A tyrosine on a β-strand of the DUF1659 domain-containing protein from Kyrpidia marks the site considered here, offering a partner both an aromatic face and a hydroxyl group. Beside it lie a largely nonpolar helix surface and loops with accessible backbone. The binder is a 91-residue minibinder. All structures and outcomes described below are computed predictions, and none has been tested by experiment.

Target sequence: MVQPNPNSVSLVLVYQVGTTPTGDPVLRRQTYRGIKPGVSPDNLYAAAELIAGLQIHPVYEVDRSEVDELLKQ

Starting binder: GEEEEEEEEEGEFEISGLDDEDLKDFIKVLRKYAKKLRKKIKDRKGYKFSEVAIYYSEKKKTLRVRFVVEKKDDEDGKKKIKPNIVEIKLE

Predicted complex (target, then binder):
């Protein structure tokens, strides 16, 4: 039986830095790694908003990425 | 349709060891520090503050904020001007 064991969380800020001629967004990603699993999404988002407010590009989205260790028992 | 969605590869920054309480402290520090950074940006009219990177060390109890100012309509037009770093010691 394989079970996931949460290892780490990353906060990903996706900024829109432009638009292509066809109207698609041009995106730039900034990743903050090494956050402990179990952090609240509310605190992640609050941190993201504060970080994003320090720069001029609009936020396209904020993502939480989780890496789990897979353990065979 | 244009299917080229990922143009930025990396700019990964690591905030090692943060649990939920650390995030709360991080948020408080950012709120305090954001006003100082915003003032510095306003003092540099004609520039765009285009990148902010944050480094947090729980072990050293420090928060470093790296930011880059890009000139709008510079001759190069796309180059970073110069990184600036401000360090805050947490209590």
């Amino acid at each position: 039986m394989v079970q996931p064991n949460p290892n780490s969380v990353s906060l990903v800020l996706v900024y829109q830095v432009g638009t292509t001629p066809t109207g698609d967004p041009v995106l730039r990603r900034q990743t903050y790694r090494g956050i402990k699993p179990g952090v609240s999404p509310d605190n992640l988002y609050a941190a993201a908003e504060l970080i994003a407010g320090l720069q001029i590009h609009p936020v396209y989205e904020v993502d939480r990425s989780e890496v789990d260790e897979l353990l065979k028992q | 349709g244009e299917e080229e969605e990922e143009e930025e590869e990396e700019g990964e920054f690591e905030i090692s060891g943060l649990d939920d309480e650390d995030l709360k402290d991080f948020i408080k520090v950012l709120r305090k520090y954001a006003k100082k950074l915003r003032k510095k940006i306003k003092d540099r009219k004609g520039y765009k503050f285009s990148e902010v990177a944050i480094y947090y060390s729980e072990k050293k109890k420090t928060l470093r904020v790296r930011f880059v100012v890009e000139k709008k309509d510079d001759e190069d037009g796309k180059k970073k001007i110069k990184p600036n770093i401000v360090e805050i010691k947490l209590e």

In the starting model, the binder's first helix rests against the target's helix, its first strand meets target Gln30 and Tyr32, and a loop forms backbone hydrogen bonds with target Gly34 and Lys36. Each candidate is made from the parent sequence, meaning the best design so far, and is compared with it. Residues belong to the binder unless assigned to the target.

## Candidate 1: Lys24

Consider p.Lys24Glu, which is predicted to leave binding about the same. In the first helix, lysine only grazes target Asn43, whereas glutamate forms a hydrogen bond with it. Competition from water may make that bond worth little. The parent sequence is retained.

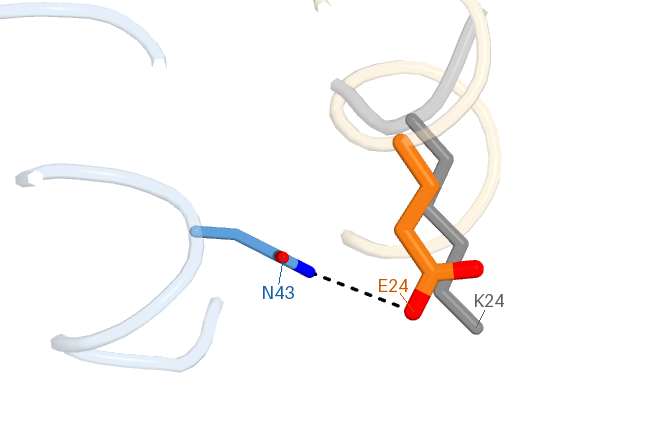
The p.Lys24Glu change beside target Asn43, with the old side chain gray, the new one orange and the target residue blue. Throughout, dashed lines are the polar contacts of just the one model drawn; some don't hold up in repeat predictions, and the text doesn't count them.

## Candidate 2: Phe13

In silico, p.Phe13Tyr should not appreciably alter affinity, and it is not kept. The loop phenylalanine has no persistent contact with the target, and tyrosine only brushes target Gln30, Thr31 and Tyr32, probably too lightly to matter.

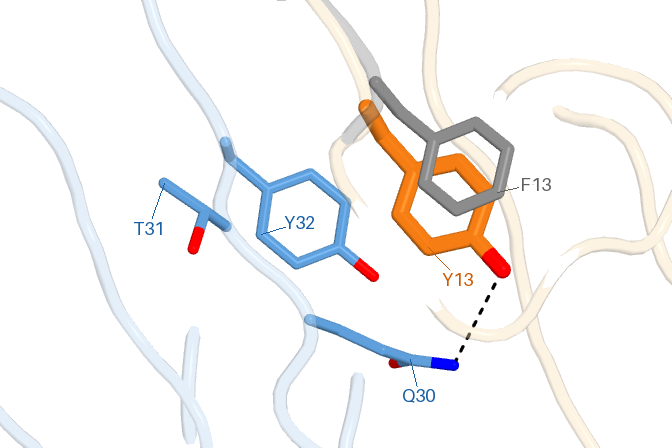
The p.Phe13Tyr change with target Gln30, Thr31 and Tyr32.

## Candidate 3: Leu23 and Ala34

The variant carrying p.Leu23Ala and p.Ala34Leu is predicted to engage the target less strongly than the parent sequence does. In the first helix, Leu23 rests against target Val39, Asn43 and Leu44, while Ala34 just reaches target Leu54. The candidate cannot be placed reliably, so its contacts are unknown. Lost packing at 23 or crowding at 34 could be responsible, and both changes are dropped.

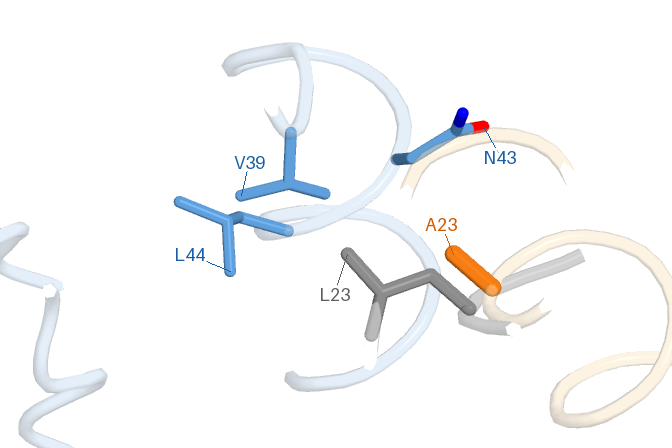
The p.Leu23Ala change with target Val39, Asn43 and Leu44.

## Candidate 4: Ile15 and Leu23

Applied together, p.Ile15Leu and p.Leu23Phe yield a binder predicted to be tighter. Loop residue 15 lies against target Tyr32 in either form. Phe23 keeps the leucine's contacts and also reaches target Ile35 and Ala47, suggesting that the ring fills a mostly nonpolar pocket more completely. Neither change is tested alone, so the credit belongs to the pair, and both enter the parent sequence.

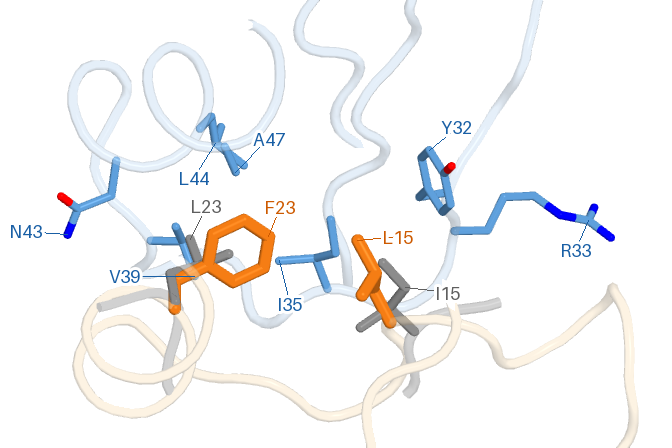
The p.Ile15Leu and p.Leu23Phe changes with target Tyr32, Ile35, Val39, Asn43, Leu44 and Ala47.

## Candidate 5: Ser50

We turn to p.Ser50Asp, which makes little difference to computed binding. Serine in the first strand skims target Gln55, Ile56 and His57. Aspartate instead forms a salt bridge with target Arg28, and Leu15 gains contact with target Ile35. The cost of stripping water from the charges may offset their attraction. The parent sequence stands.

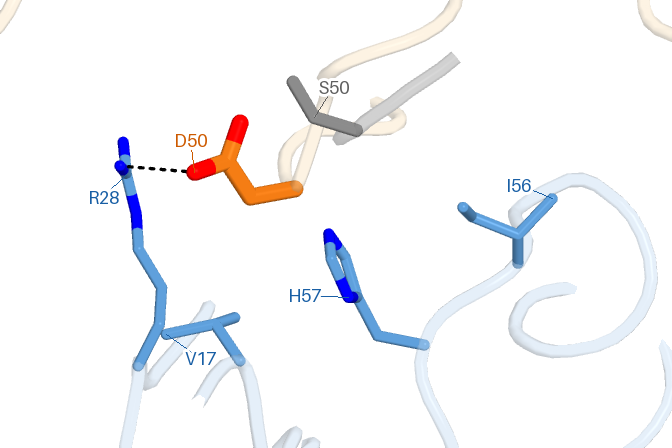
The p.Ser50Asp change with target Val17, Arg28, Ile56 and His57.

## Candidate 6: Ile27

By computation, p.Ile27Phe should lower affinity sharply, and it is rejected. Both side chains extend from the first helix to target Asn43, Ala46, Ala47 and Leu50, but Phe23 now loses target Leu44. The ring may be too bulky for the space between the helices. New loop contacts with target Arg33 and Ile35 do not compensate.

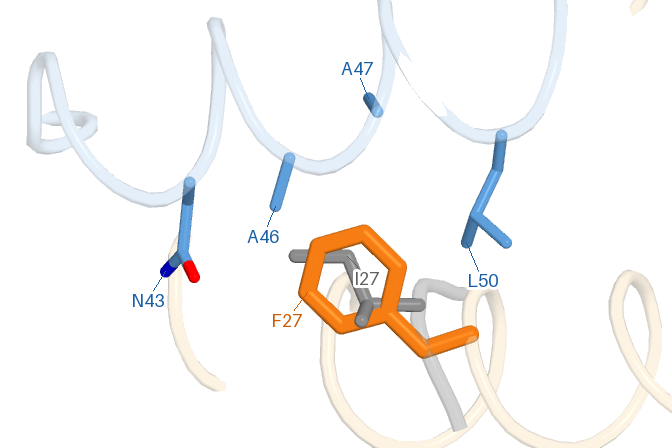
The p.Ile27Phe change with target Asn43, Ala46, Ala47 and Leu50.

## Candidate 7: Glu12

The p.Glu12Asp variant is expected to engage the target about as strongly as the parent sequence, which is retained. The shorter loop side chain loses a salt bridge with target Arg33, while the Val52 backbone gains a hydrogen bond to target Tyr32. Either the bridge contributes little or the two effects cancel.

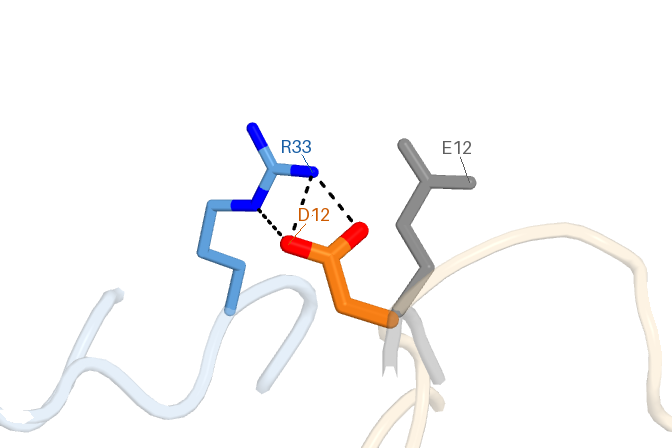
The p.Glu12Asp change with target Arg33.

## Candidate 8: Ser16 and Asp19

Introducing p.Ser16Thr and p.Asp19Glu yields a looser binder in the model, and neither is kept. In the loop, residue 16 still grazes target Arg33 and Gly34, and residue 19 still leans on target Lys36. Leu15 gains contacts with target Arg33 and Ile35, while Phe26 loses target Ile51. That loss may matter, but the contacts single out neither change.

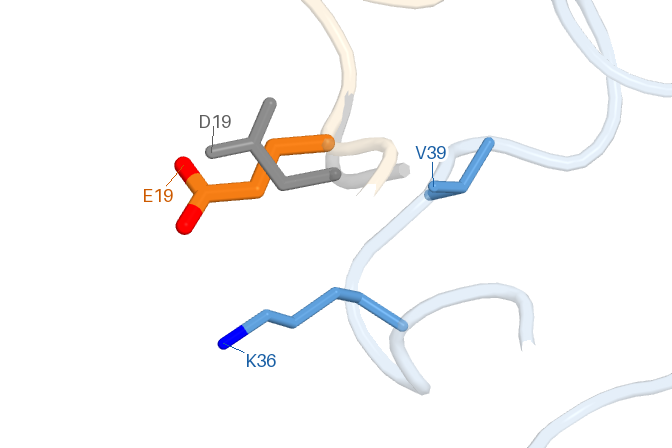
The p.Asp19Glu change with target Lys36 and Val39.

## Candidate 9: Glu14

Take p.Glu14Gln, which has no clear effect on predicted binding. The loop glutamate lies against target Tyr32, whereas the neutral amide makes only glancing contact, so neither the charge nor this packing appears essential. The change is set aside.

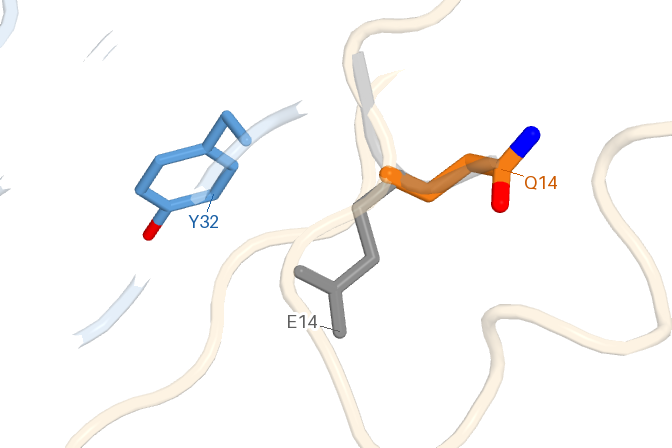
The p.Glu14Gln change with target Tyr32.

## Candidate 10: Gly17 and Leu18

In silico, p.Gly17Asp with p.Leu18Met should lower affinity. The loop keeps its backbone hydrogen bonds to target Gly34 and Lys36, Met18 adds one to the former, and Leu15 gains contacts with target Arg33 and Ile35. However, Asp17 replaces Asp19 against target Lys36, Phe26 loses target Ala47, and Ile27 loses target Leu50. The loop may settle closer at the expense of helix packing. Both changes are discarded.

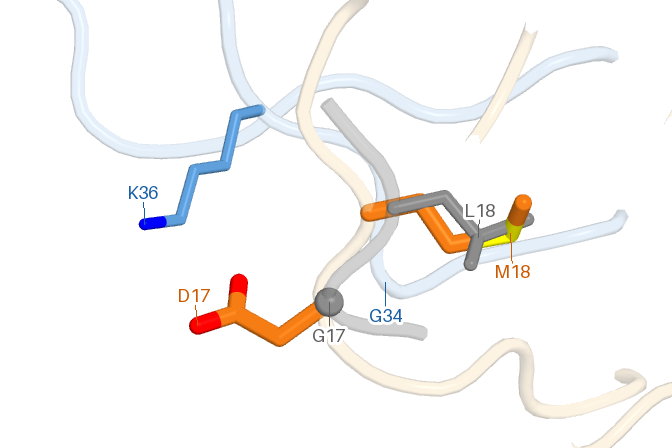
The p.Gly17Asp and p.Leu18Met changes with target Gly34 and Lys36.

## Candidate 11: Phe23

The p.Phe23Tyr variant is predicted to engage the target far less strongly than the parent sequence. Phenylalanine sits among target Ile35, Val39, Asn43, Leu44 and Ala47, but with tyrosine no dependable arrangement of the complex emerges. The only addition is a hydroxyl, which plausibly lacks room or a hydrogen-bonding partner in this pocket. Phe23 stays.

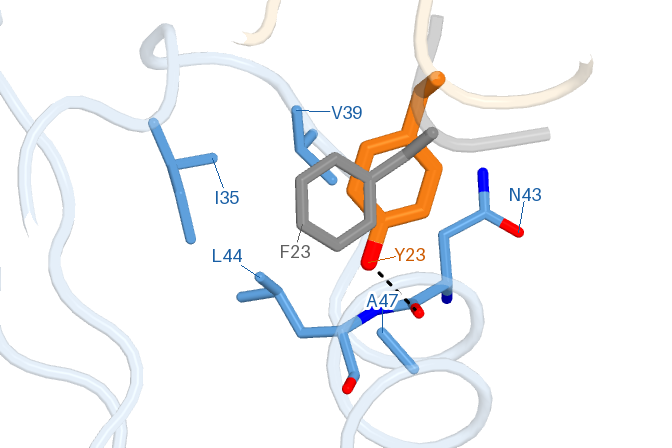
The p.Phe23Tyr change with target Ile35, Val39, Asn43, Leu44 and Ala47.

## Candidate 12: Glu14

Applied to this binder, p.Glu14Gly yields tighter predicted binding and joins the parent sequence. Packing against target Tyr32 dwindles to a light touch, as it does with glutamine, so the contacts do not explain the gain. Glycine's backbone freedom may let the loop adopt a less strained shape.

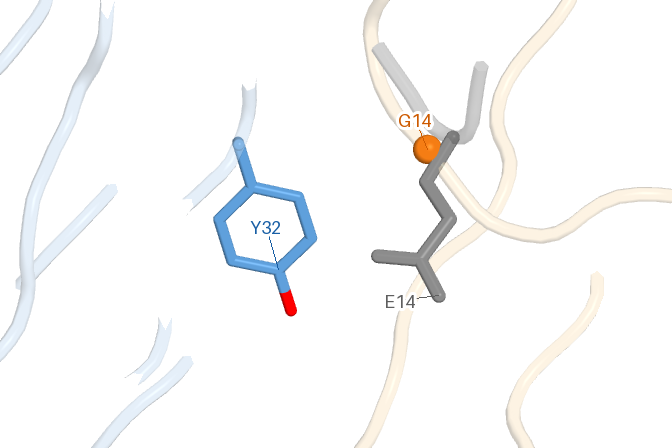
The p.Glu14Gly change with target Tyr32.

## Candidate 13: Arg31 and Val65

Consider p.Arg31Leu with p.Val65Thr, a pair that leaves modelled binding much the same and is not adopted. Leucine in the first helix covers target Leu50 as arginine does, suggesting that this contact needs no charge. Residue 65, in the second strand, has no lasting target contact in either form. Elsewhere, packing is gained at target Tyr32 and Leu54, while Phe26 and Ile27 lose target Ile51 and Ala46, respectively.

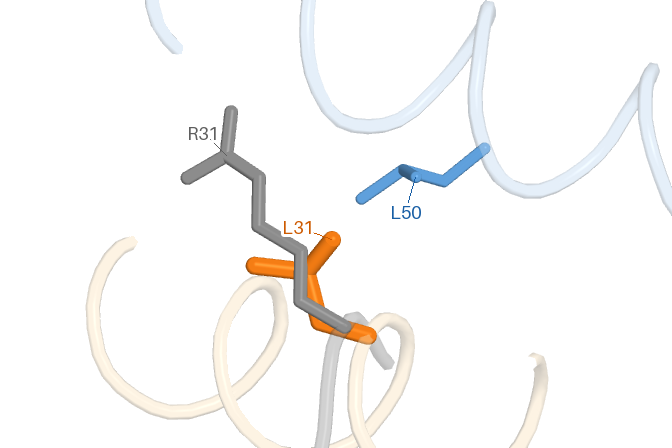
The p.Arg31Leu change with target Leu50.

## Candidate 14: Glu5 and Phe49

In the model, p.Glu5Ile with p.Phe49Ile should raise affinity, and both are carried forward. Loop residue 5 makes no consistent target contact before or after. In the first strand, Ile49 preserves the backbone hydrogen bond to target Ile56 and adds packing against target Gln55, while Ile54 gains packing against target Tyr32. A β-branched residue may steady the strand, although the effects of the two changes cannot be separated.

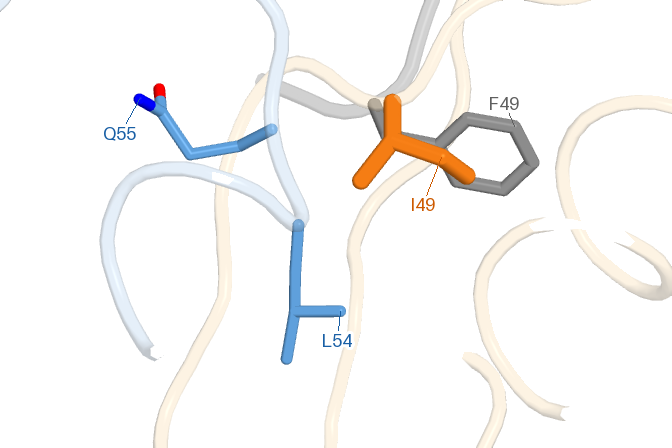
The p.Phe49Ile change with target Leu54 and Gln55.

## Candidate 15: Ser16 and Ser50

The variant with p.Ser16Gln and p.Ser50Asp is computed to bind about as strongly as the parent sequence, which stands. Gln16, like serine, only skirts target Arg33 and Gly34. Asp50 turns faint contacts into a salt bridge and a backbone hydrogen bond with target Arg28, plus a hydrogen bond with target His57. Again, added polar contacts here bring no evident benefit.

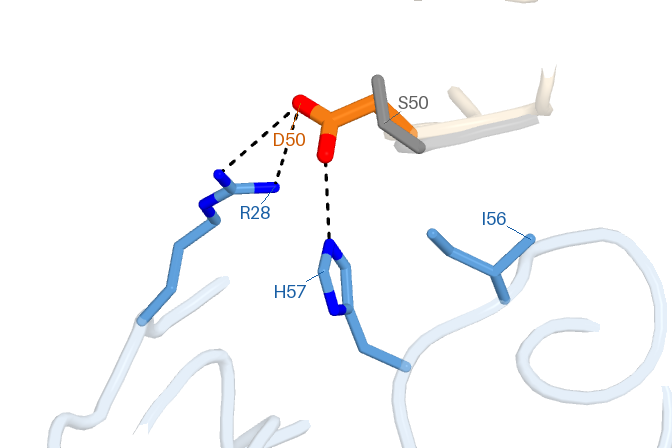
The p.Ser50Asp change with target Arg28, Ile56 and His57.

## Candidate 16: Asp20

Introducing p.Asp20Gln yields a binder predicted to be roughly equivalent, and it is not kept. At the start of the first helix, either residue touches target Val39 and forms hydrogen bonds with target Asn43 and the backbone of target Ser40, so hydrogen bonding may matter more than charge. Phe26 loses target Ile51 and Ile27 loses target Ala46, without apparent cost.

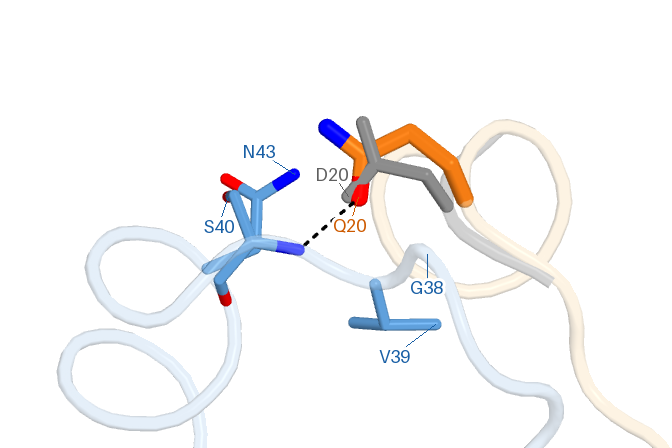
The p.Asp20Gln change with target Gly38, Val39, Ser40 and Asn43.

## Candidate 17: Phe23 and Val52

We turn to p.Phe23Trp with p.Val52Trp, which together are predicted to weaken binding. Trp23 meets the same target residues as phenylalanine. In the first strand, Trp52 gives up valine's contact with target Leu54 and spreads onto target Tyr15, Gln30 and Ile51. The binder shifts, and despite some new helix contacts, its loop loses the backbone hydrogen bonds to target Gly34 and Lys36. Either large ring could be displacing it, and neither is retained.

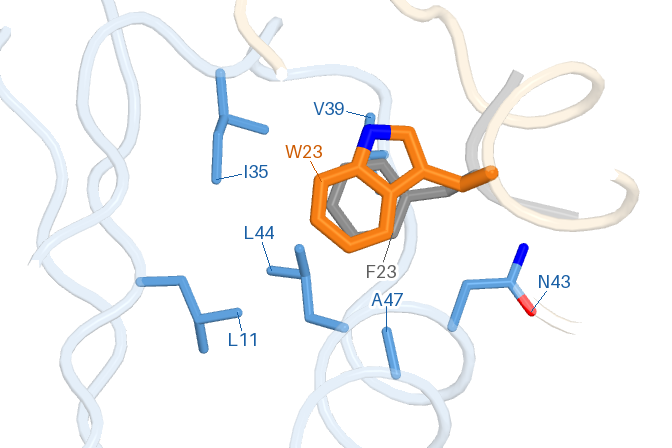
The p.Phe23Trp change with target Leu11, Ile35, Val39, Asn43, Leu44 and Ala47.

## The resulting design and the preferences of the site

Candidate 14 is the best design overall and is predicted to bind far better than the starting binder. It carries p.Glu5Ile, p.Glu14Gly, p.Ile15Leu, p.Leu23Phe and p.Phe49Ile, and its interface is modelled with confidence.

Final binder: GEEEIEEEEEGEFGLSGLDDEDFKDFIKVLRKYAKKLRKKIKDRKGYKISEVAIYYSEKKKTLRVRFVVEKKDDEDGKKKIKPNIVEIKLE

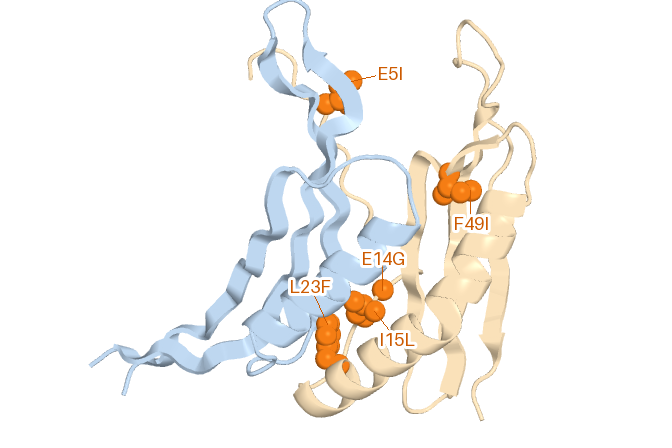
The final complex, with the target pale blue, the binder pale orange and side chains that differ from the start as orange spheres.

The predictions favor a closely fitted, nonpolar helix face. Phenylalanine at 23 occupies the pocket lined by target Ile35, Val39, Asn43, Leu44 and Ala47, while Phe26, Ile27 and Leu30 cover the adjoining target helix. Position 20 accepts a charged or neutral hydrogen-bonding side chain, and position 31 appears to tolerate arginine or leucine.

Backbone hydrogen bonds flank this core. The favored loop has glycine at 14, leucine at 15 against target Tyr32, and Gly17 and Leu18 paired with target Gly34 and Lys36. The favored strand uses β-branched Ile49, Val52 and Ile54, whose backbones bond to target Ile56, Gln30 and Tyr32, respectively.

Extra polar contacts at 24 and 50 offer little predicted gain. The models argue most clearly against tyrosine at 23 and phenylalanine at 27. On the weaker evidence of paired changes, they also discourage alanine or tryptophan at 23, leucine at 34, tryptophan at 52, and remodelling of the loop around positions 17 to 19.